# Fitting a nanobody to a Listeria SPOR domain-containing protein

How do you cover a greasy patch without stranding the polar groups around it? This site on a SPOR domain-containing protein from Listeria sets aromatic and aliphatic side chains beside asparagine, glutamine and exposed backbone. A binder has to fit the hydrocarbon closely while replacing the hydrogen bonds that those polar groups would otherwise make with water.

Target sequence: MESYVVDIIQDSNKFRVIHKYSCADIPVRENRLILGKFDTPQDALKSAYTNYSQFSLKFRLCPLCTVSEGGSVDEY

Starting nanobody (VHH), 122 residues: EVQLVESGGGLVQPGGSLTLSCAASGFTVSDYIMAWYRQAPGKKRELVAGILTPRITSYMDSVKGRFTISRDNAKNSVYLQMNSLRAEDTAVYYCAARDATVDGNSPEYYYWGQGTLVTVSS

Structure prediction before any mutation:
Amino acid sequence: MESYVVDIIQDSNKFRVIHKYSCADIPVRENRLILGKFDTPQDALKSAYTNYSQFSLKFRLCPLCTVSEGGSVDEY
Amino acid sequence: EVQLVESGGGLVQPGGSLTLSCAASGFTVSDYIMAWYRQAPGKKRELVAGILTPRITSYMDSVKGRFTISRDNAKNSVYLQMNSLRAEDTAVYYCAARDATVDGNSPEYYYWGQGTLVTVSS
């Protein structure tokens, strides 16, 4: 189980990127939304879409810190 | 203990404006999803506006362009600026807070204020 955050700054495709807290590319503290602790990056992604659904945001997983979990950002 | 205290409601003419305030204690507003709901007599409580950050807000369609939600972290407070008020906006307005790490958007996961009455008389 690991802690996850969202970068509140959109990328060029309007996605907000989800990182593990241990990520080398973790956004600065001021740009983090705390998601909580999850067993998998896929659970973190699902939680982001559930918990922030009223804001119609788009999320994707960081390709650097979540790729070792076997997931593809295209599946989300 | 978590408390939310609304103020600023009152009687206003159609086309008029009001500012609602919500003072929070027991938590930091920037750590929560803050929202305004309203409930008219005989109707379900409905989401009016929400704020996650100053740049991430949501509004119900009928209030877009008329209402603005905002947050002042130094005062630990949330506001709803209501302009161009209509008779249909008459309701008790509630400030609500939800911990963003809790699953679901159901009202049962929110902390609620006592409400403040807005009456728009035609």

Numbering runs sequentially along each chain, without an antibody scheme, and residues belong to the binder unless marked as the target's. Every structure and outcome here comes from a computer model, with nothing measured in the lab.

At the start, Ile33 in CDR1 and Leu52, Ile56 and Ser58 in CDR2 gather around target Phe55, while CDR3 hydrogen-bonds to target Asn51 and its neighbours. Each round applies mutations chosen by a script to the parent sequence, meaning the best design so far.

## Round 1: Val102→Ala

What happens when Val102→Ala trims a side chain in CDR3?

Result: The variant scores about level with the parent sequence, which stays as it is. Valine and alanine both only graze target Asn51, so the two extra methyl groups appear to contribute little.

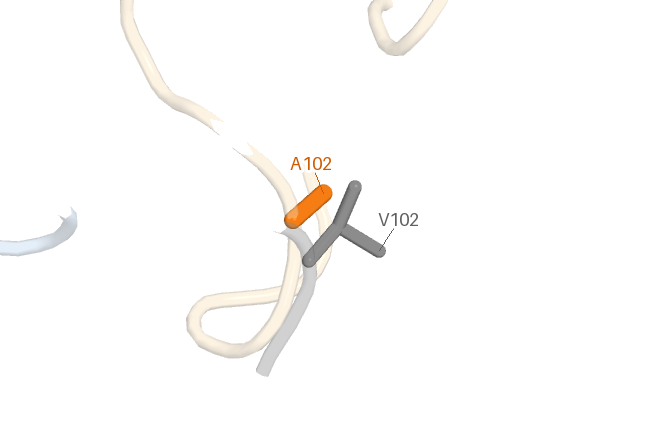
Val102→Ala, with the old side chain gray and the new one orange; target residues, blue in close-ups, are too distant to appear here. These views use one predicted model apiece and draw its polar contacts as dashes; the discussion ignores those that don't recur across predictions.

## Round 2: Leu52→Ile/Asp99→Lys/Asp103→Leu

How does the design fare when Leu52→Ile/Asp99→Lys/Asp103→Leu reshapes a CDR2 side chain and replaces two CDR3 acids?

Result: The combination is predicted to be helpful and becomes the parent sequence. Asp103 only brushes the target, whereas Leu103 rests against target Asp43, Lys46 and Ser47. Leucine plausibly suits the carbon-rich parts of this helix, and it avoids putting an acid near target Asp43. Ile52 keeps leucine's partners, target Leu33, Tyr52 and Phe55, while Lys99 just reaches target Asn51.

The pose also shifts. Framework Tyr37 gains a hydrogen bond to target Gln54, and Arg55 gains one to target Asn31, though Ile56, Ala100 and Thr101 give up some packing. No single mutation can claim the gain.

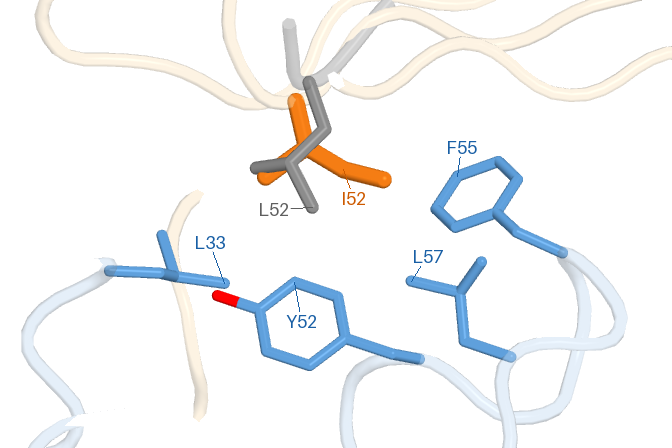
Leu52→Ile beside target Leu33, Tyr52, Phe55 and Leu57.

## Round 3: Gly104→Ser

Does it matter if Gly104→Ser adds a small polar side chain to CDR3?

Result: The mutant scores below the parent sequence and is dropped. Neither residue makes lasting contact with the target, yet Thr101 loses its backbone hydrogen bond to target Asn51, and Leu103 leaves target Asp43. Glycine may permit a loop shape that serine makes less comfortable.

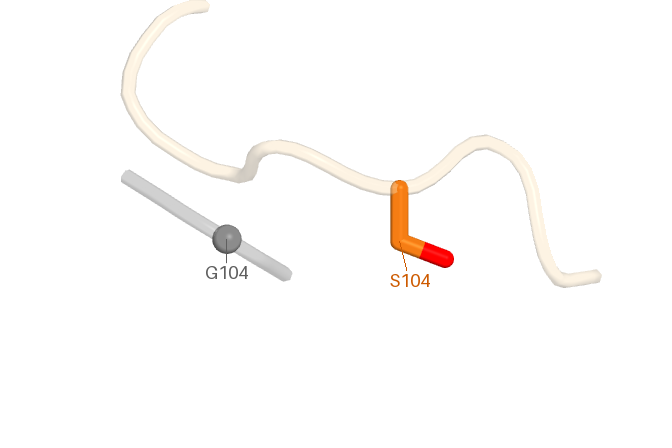
Gly104→Ser, with the old binder laid onto the new pose and no target residue near enough to draw.

## Round 4: Tyr110→Lys

What does Tyr110→Lys, trading a ring for a positive charge late in CDR3, do to the design?

Result: By the model, it is more likely to bind, and Lys110 is carried forward. Neither tyrosine nor lysine holds a contact with the target, so the contacts do not explain the gain.

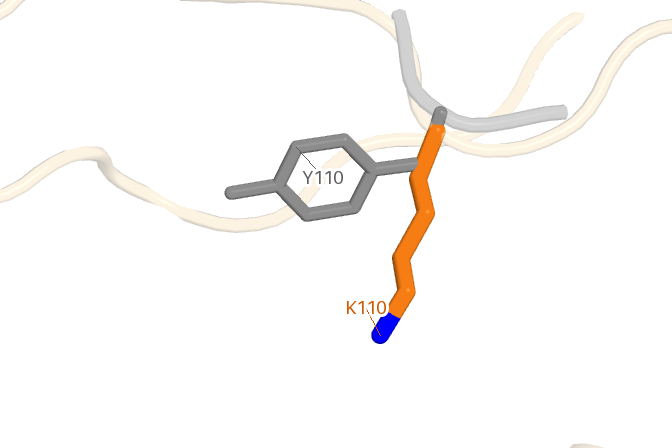
Tyr110→Lys, with no target residue within drawing distance.

## Round 5: Ile33→Val/Arg55→Lys/Tyr109→Arg

What comes of changing all three CDRs with Ile33→Val/Arg55→Lys/Tyr109→Arg?

Result: This variant scores far below the parent sequence and is discarded. Lys55 still lies against target Ile8 but lacks arginine's hydrogen bonds to target Asn31 and the backbone of target Glu30. Tyr109 both touches and hydrogen-bonds to target Gln54, whereas Arg109 finds no stable partner, and Arg98 loses its bond to that glutamine too.

Val33 keeps target Phe55 but no longer reaches target Tyr52. The lost hydrogen bonds are a likely cause, though this round cannot separate the three mutations.

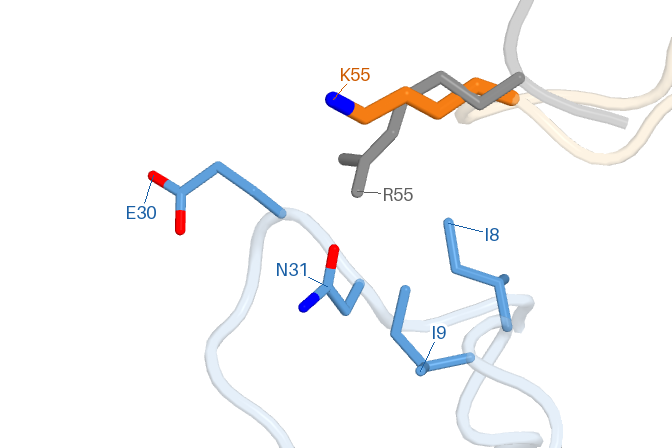
Arg55→Lys near target Ile8, Ile9, Glu30 and Asn31.

## Round 6: Arg98→His

How does Arg98→His, at the beginning of CDR3, change the prediction?

Result: It is predicted to be very harmful, so arginine stays. Arg98 hydrogen-bonds to both target Gln54 and the backbone of target Asn51. The shorter histidine settles against target Phe55 instead, while Leu47 and Tyr109 lose their hold on target Gln54. Arginine's reach and multiple hydrogen-bond donors seem to organize this polar edge.

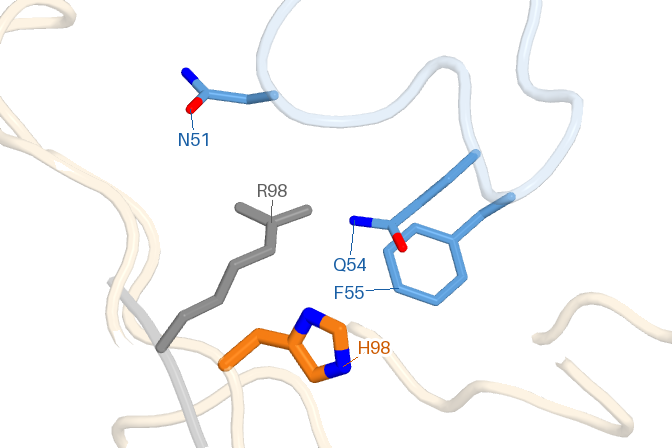
Arg98→His with target Asn51, Gln54 and Phe55.

## Round 7: Arg55→Lys/Pro107→Ala

What if Arg55→Lys/Pro107→Ala swaps one base for another in CDR2 and removes a proline from CDR3?

Result: The model finds this design much less likely to bind, and neither mutation is kept. Lys55 merely skims target Ile9, giving up arginine's contacts with target Ile8, Glu30 and Asn31. Position 107 moves from target Thr50 to target Asn51, and Ser58 loses its hydrogen bond to the backbone of target Phe55.

Both Lys55 variants lose the same hydrogen bonds at that position, suggesting that positive charge alone is insufficient, although each carries other mutations.

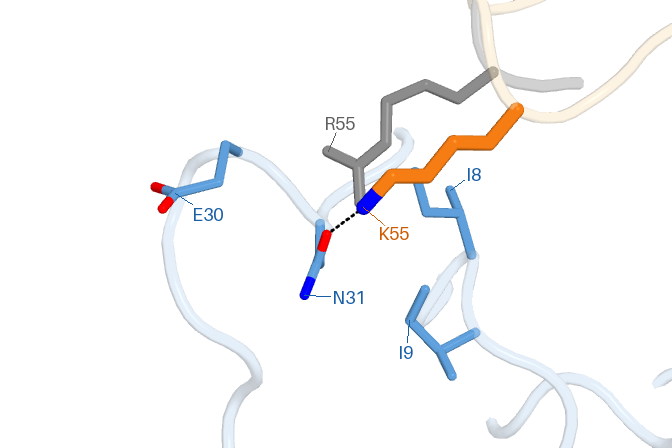
Arg55→Lys alongside target Ile8, Ile9, Glu30 and Asn31.

## Round 8: Ile52→Met/Ile56→Val/Arg98→Asp

Where does Ile52→Met/Ile56→Val/Arg98→Asp, two hydrophobic swaps in CDR2 plus a charge reversal in CDR3, leave the design?

Result: It scores far below the parent sequence, which stands. The model cannot place this binder reliably, so there are no new contacts to read. The mutations alter Ile52's fit against the aromatic patch, shorten Ile56 beside target Ile8 and Leu57, and remove Arg98's donors. Any of these could contribute.

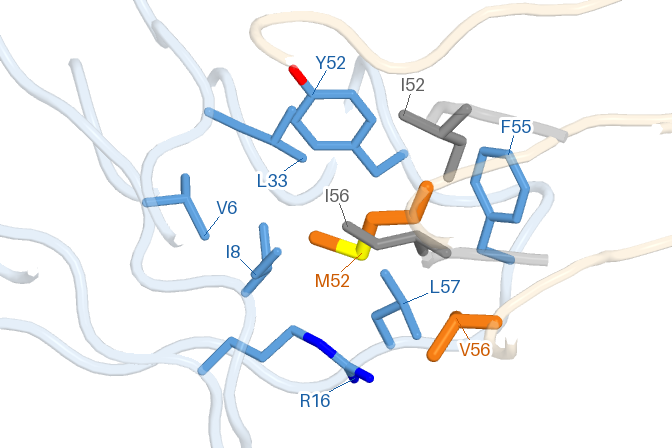
Ile52→Met/Ile56→Val among target Val6, Ile8, Arg16, Leu33, Tyr52, Phe55 and Leu57.

## Round 9: Arg98→Leu

What is the effect of making this CDR3 position hydrophobic with Arg98→Leu?

Result: The mutation is predicted to be harmful and is left behind. Leucine makes only glancing contact with target Gln54, and its side chain cannot form either of arginine's hydrogen bonds. Tyr109 also stops packing against that glutamine. Ala100 and Pro107 now lean on target Asn51, apparently without making up the difference.

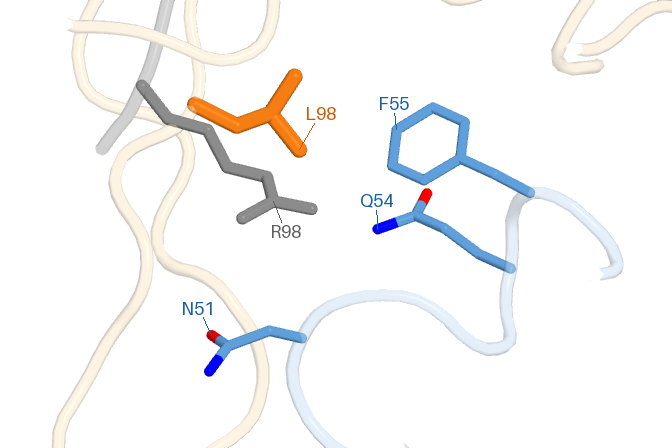
Arg98→Leu next to target Asn51, Gln54 and Phe55.

## Round 10: Thr101→Val/Val102→Ala

How do the neighbouring CDR3 mutations Thr101→Val/Val102→Ala fare together?

Result: The pair scores above the parent sequence, and both are carried forward. Position 101 keeps its backbone hydrogen bond to target Asn51, and position 102 has no lasting contact before or after.

Val102→Ala was harmless in round 1, which hints that replacing threonine's hydroxyl with a methyl matters more. That test used an earlier parent sequence, however, and the contacts offer no explanation.

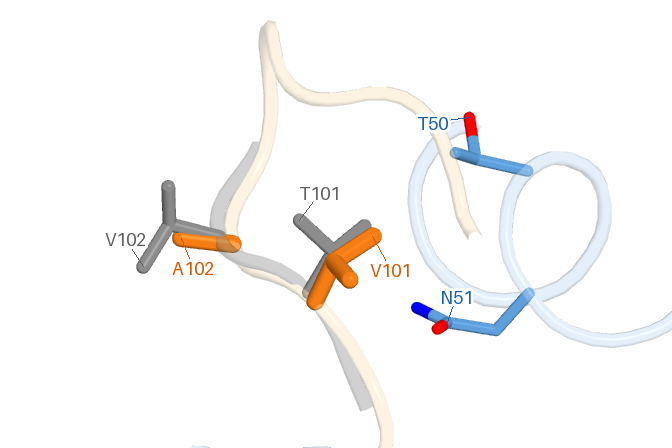
Thr101→Val/Val102→Ala near target Thr50 and Asn51.

## Round 11: Val101→His

What follows when Val101→His puts a polar ring in this part of CDR3?

Result: Binding becomes less likely, by the model, and valine remains. The backbone hydrogen bond to target Asn51 survives, so the contacts leave the drop unexplained. A compact, branched side chain may support the loop's shape better.

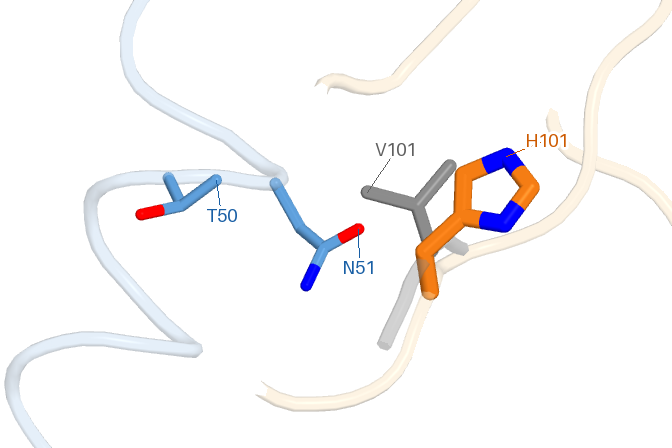
Val101→His beside target Thr50 and Asn51.

## Round 12: Arg98→Thr

How does CDR3 respond to the small hydroxyl-bearing side chain of Arg98→Thr?

Result: The change is predicted to be strongly harmful and is not retained. No dependable pose emerges. Threonine can hydrogen-bond, but it is probably too short to bridge target Asn51 and Gln54, a link that histidine and leucine also fail to make.

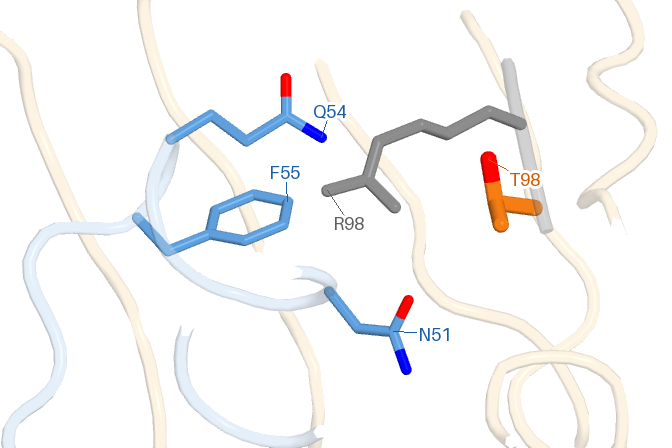
Arg98→Thr with target Asn51, Gln54 and Phe55.

## Round 13: Ile52→Leu/Val101→Tyr/Ala102→Val

What happens when Ile52→Leu/Val101→Tyr/Ala102→Val restores two starting residues and adds an aromatic ring to CDR3?

Result: The design scores far below the parent sequence and is set aside. Leu52 touches the same target residues as isoleucine, and Val102 only grazes target Asn51. Tyr101 lies against target Ile34, but its backbone no longer bonds to target Asn51.

Farther away, Tyr37 loses its hydrogen bond to target Gln54, and Arg55 its bond to the backbone of target Glu30. The bulky tyrosine may unsettle the fit, in keeping with histidine's result, but its effect is not isolated.

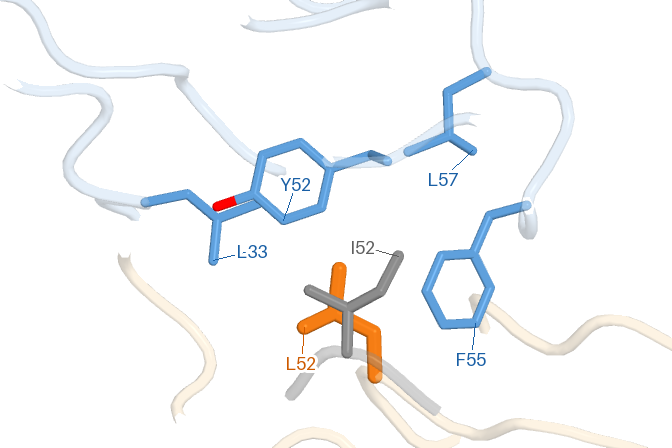
Ile52→Leu against target Leu33, Tyr52, Phe55 and Leu57.

## Round 14: Ile52→Val/Ser58→Arg/Lys99→Tyr

What does the model make of Ile52→Val/Ser58→Arg/Lys99→Tyr, two mutations in CDR2 and one in CDR3?

Result: It rates the variant far less likely to bind, so the parent sequence is unchanged. Val52 retains isoleucine's partners, and Tyr99, like lysine, hardly meets target Asn51. Arg58 still touches target Phe55, but its hydrogen bond goes to the target backbone at Gln54, where serine's goes to Phe55.

Framework Leu47 loses both of those target residues, and Arg55 loses its bond to target Glu30, despite some new CDR2 packing. A long arginine in serine's place may push the surfaces out of register, though the other mutations could share the blame.

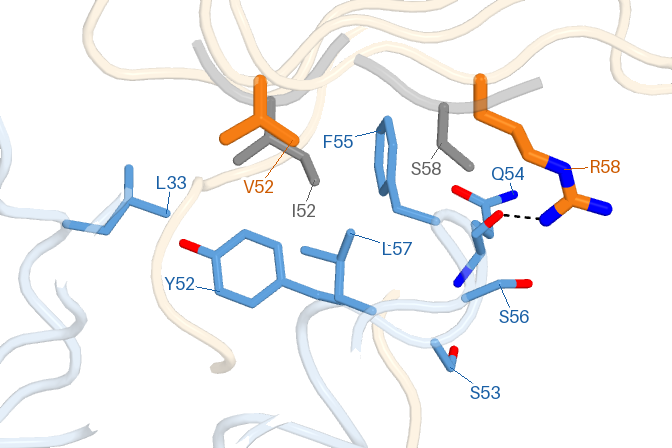
Ile52→Val/Ser58→Arg with target Leu33 and the target stretch from Tyr52 to Leu57.

## Round 15: Ile33→Val

What does Ile33→Val do alone, shortening a CDR1 side chain by one carbon?

Result: It is predicted to be helpful and joins the parent sequence. Val33 gives up target Tyr52 and keeps target Phe55, while Pro54 in CDR2 gains contact with target Ile8, Arg32 and Leu33. The smaller residue may let CDR2 settle closer. The same mutation was part of round 5, a reminder that a poor combination can hide a useful change.

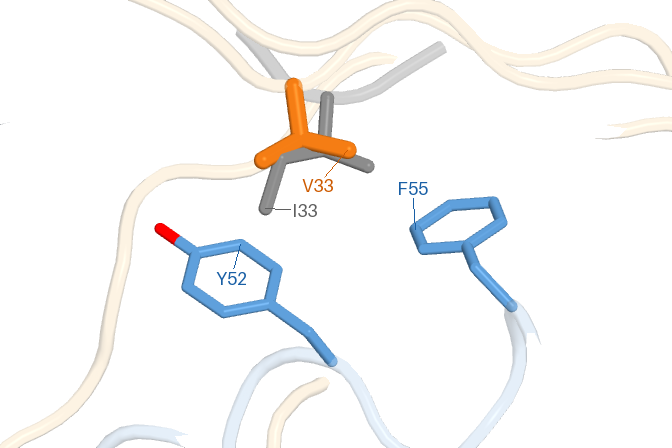
Ile33→Val beside target Tyr52 and Phe55.

## Round 16: Leu103→Tyr

How does Leu103→Tyr, from aliphatic to aromatic in CDR3, affect the design?

Result: Tyrosine scores below leucine, which stays. Leu103 nestles against target Phe38, Asp43, Lys46 and Ser47, whereas Tyr103 holds none of these contacts. Pro107 also comes away from target Thr50. The longer, rigid side chain probably does not fit where leucine does.

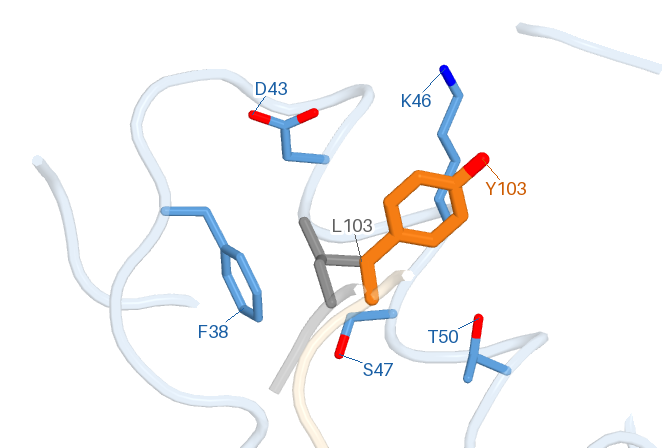
Leu103→Tyr with target Phe38, Asp43, Lys46, Ser47 and Thr50.

## The final design

The best design comes from round 15 and scores far above the start, with a confidently predicted interface. It carries Ile33→Val/Leu52→Ile/Asp99→Lys/Thr101→Val/Val102→Ala/Asp103→Leu/Tyr110→Lys.

Final sequence: EVQLVESGGGLVQPGGSLTLSCAASGFTVSDYVMAWYRQAPGKKRELVAGIITPRITSYMDSVKGRFTISRDNAKNSVYLQMNSLRAEDTAVYYCAARKAVALGNSPEYKYWGQGTLVTVSS

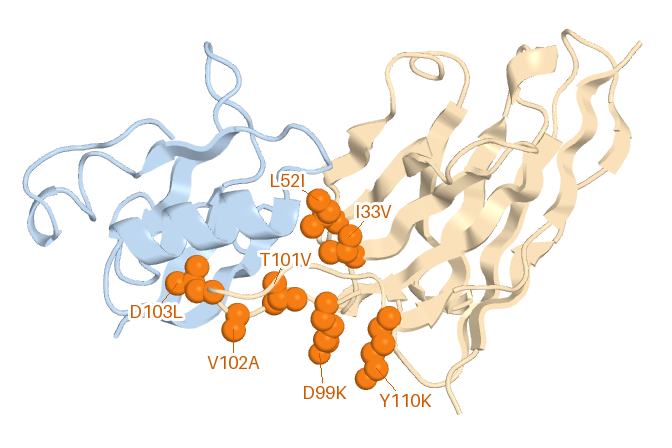
The whole final complex, with the target pale blue, the binder pale orange and side chains that differ from the start as orange spheres.

## What this target wants from a binder

The predictions favor compact hydrophobic side chains around target Phe55, supplied by Val33, Leu47 and Ile52, with Pro54 and Ile56 extending the cover to target Ile8. On the target helix around Lys46, they prefer leucine to tyrosine at binder position 103.

Along the polar rim, they favor hydrogen-bonding groups with suitable reach. Arg98 has the clearest support, since it links target Asn51 and Gln54 and every replacement tried scores lower. Tyr37 and Tyr109 also bond to target Gln54, Arg55 to target Glu30 and Asn31, and Ser58 to the backbone of target Phe55, although none of these is tested alone.

Within CDR3, the model prefers glycine at 104, valine at 101 and, for reasons the contacts do not reveal, lysine at 110. It argues against replacing Arg98 or putting rings at 101 and 103 and, less certainly, against lysine at 55 and arginine at 58 or 109.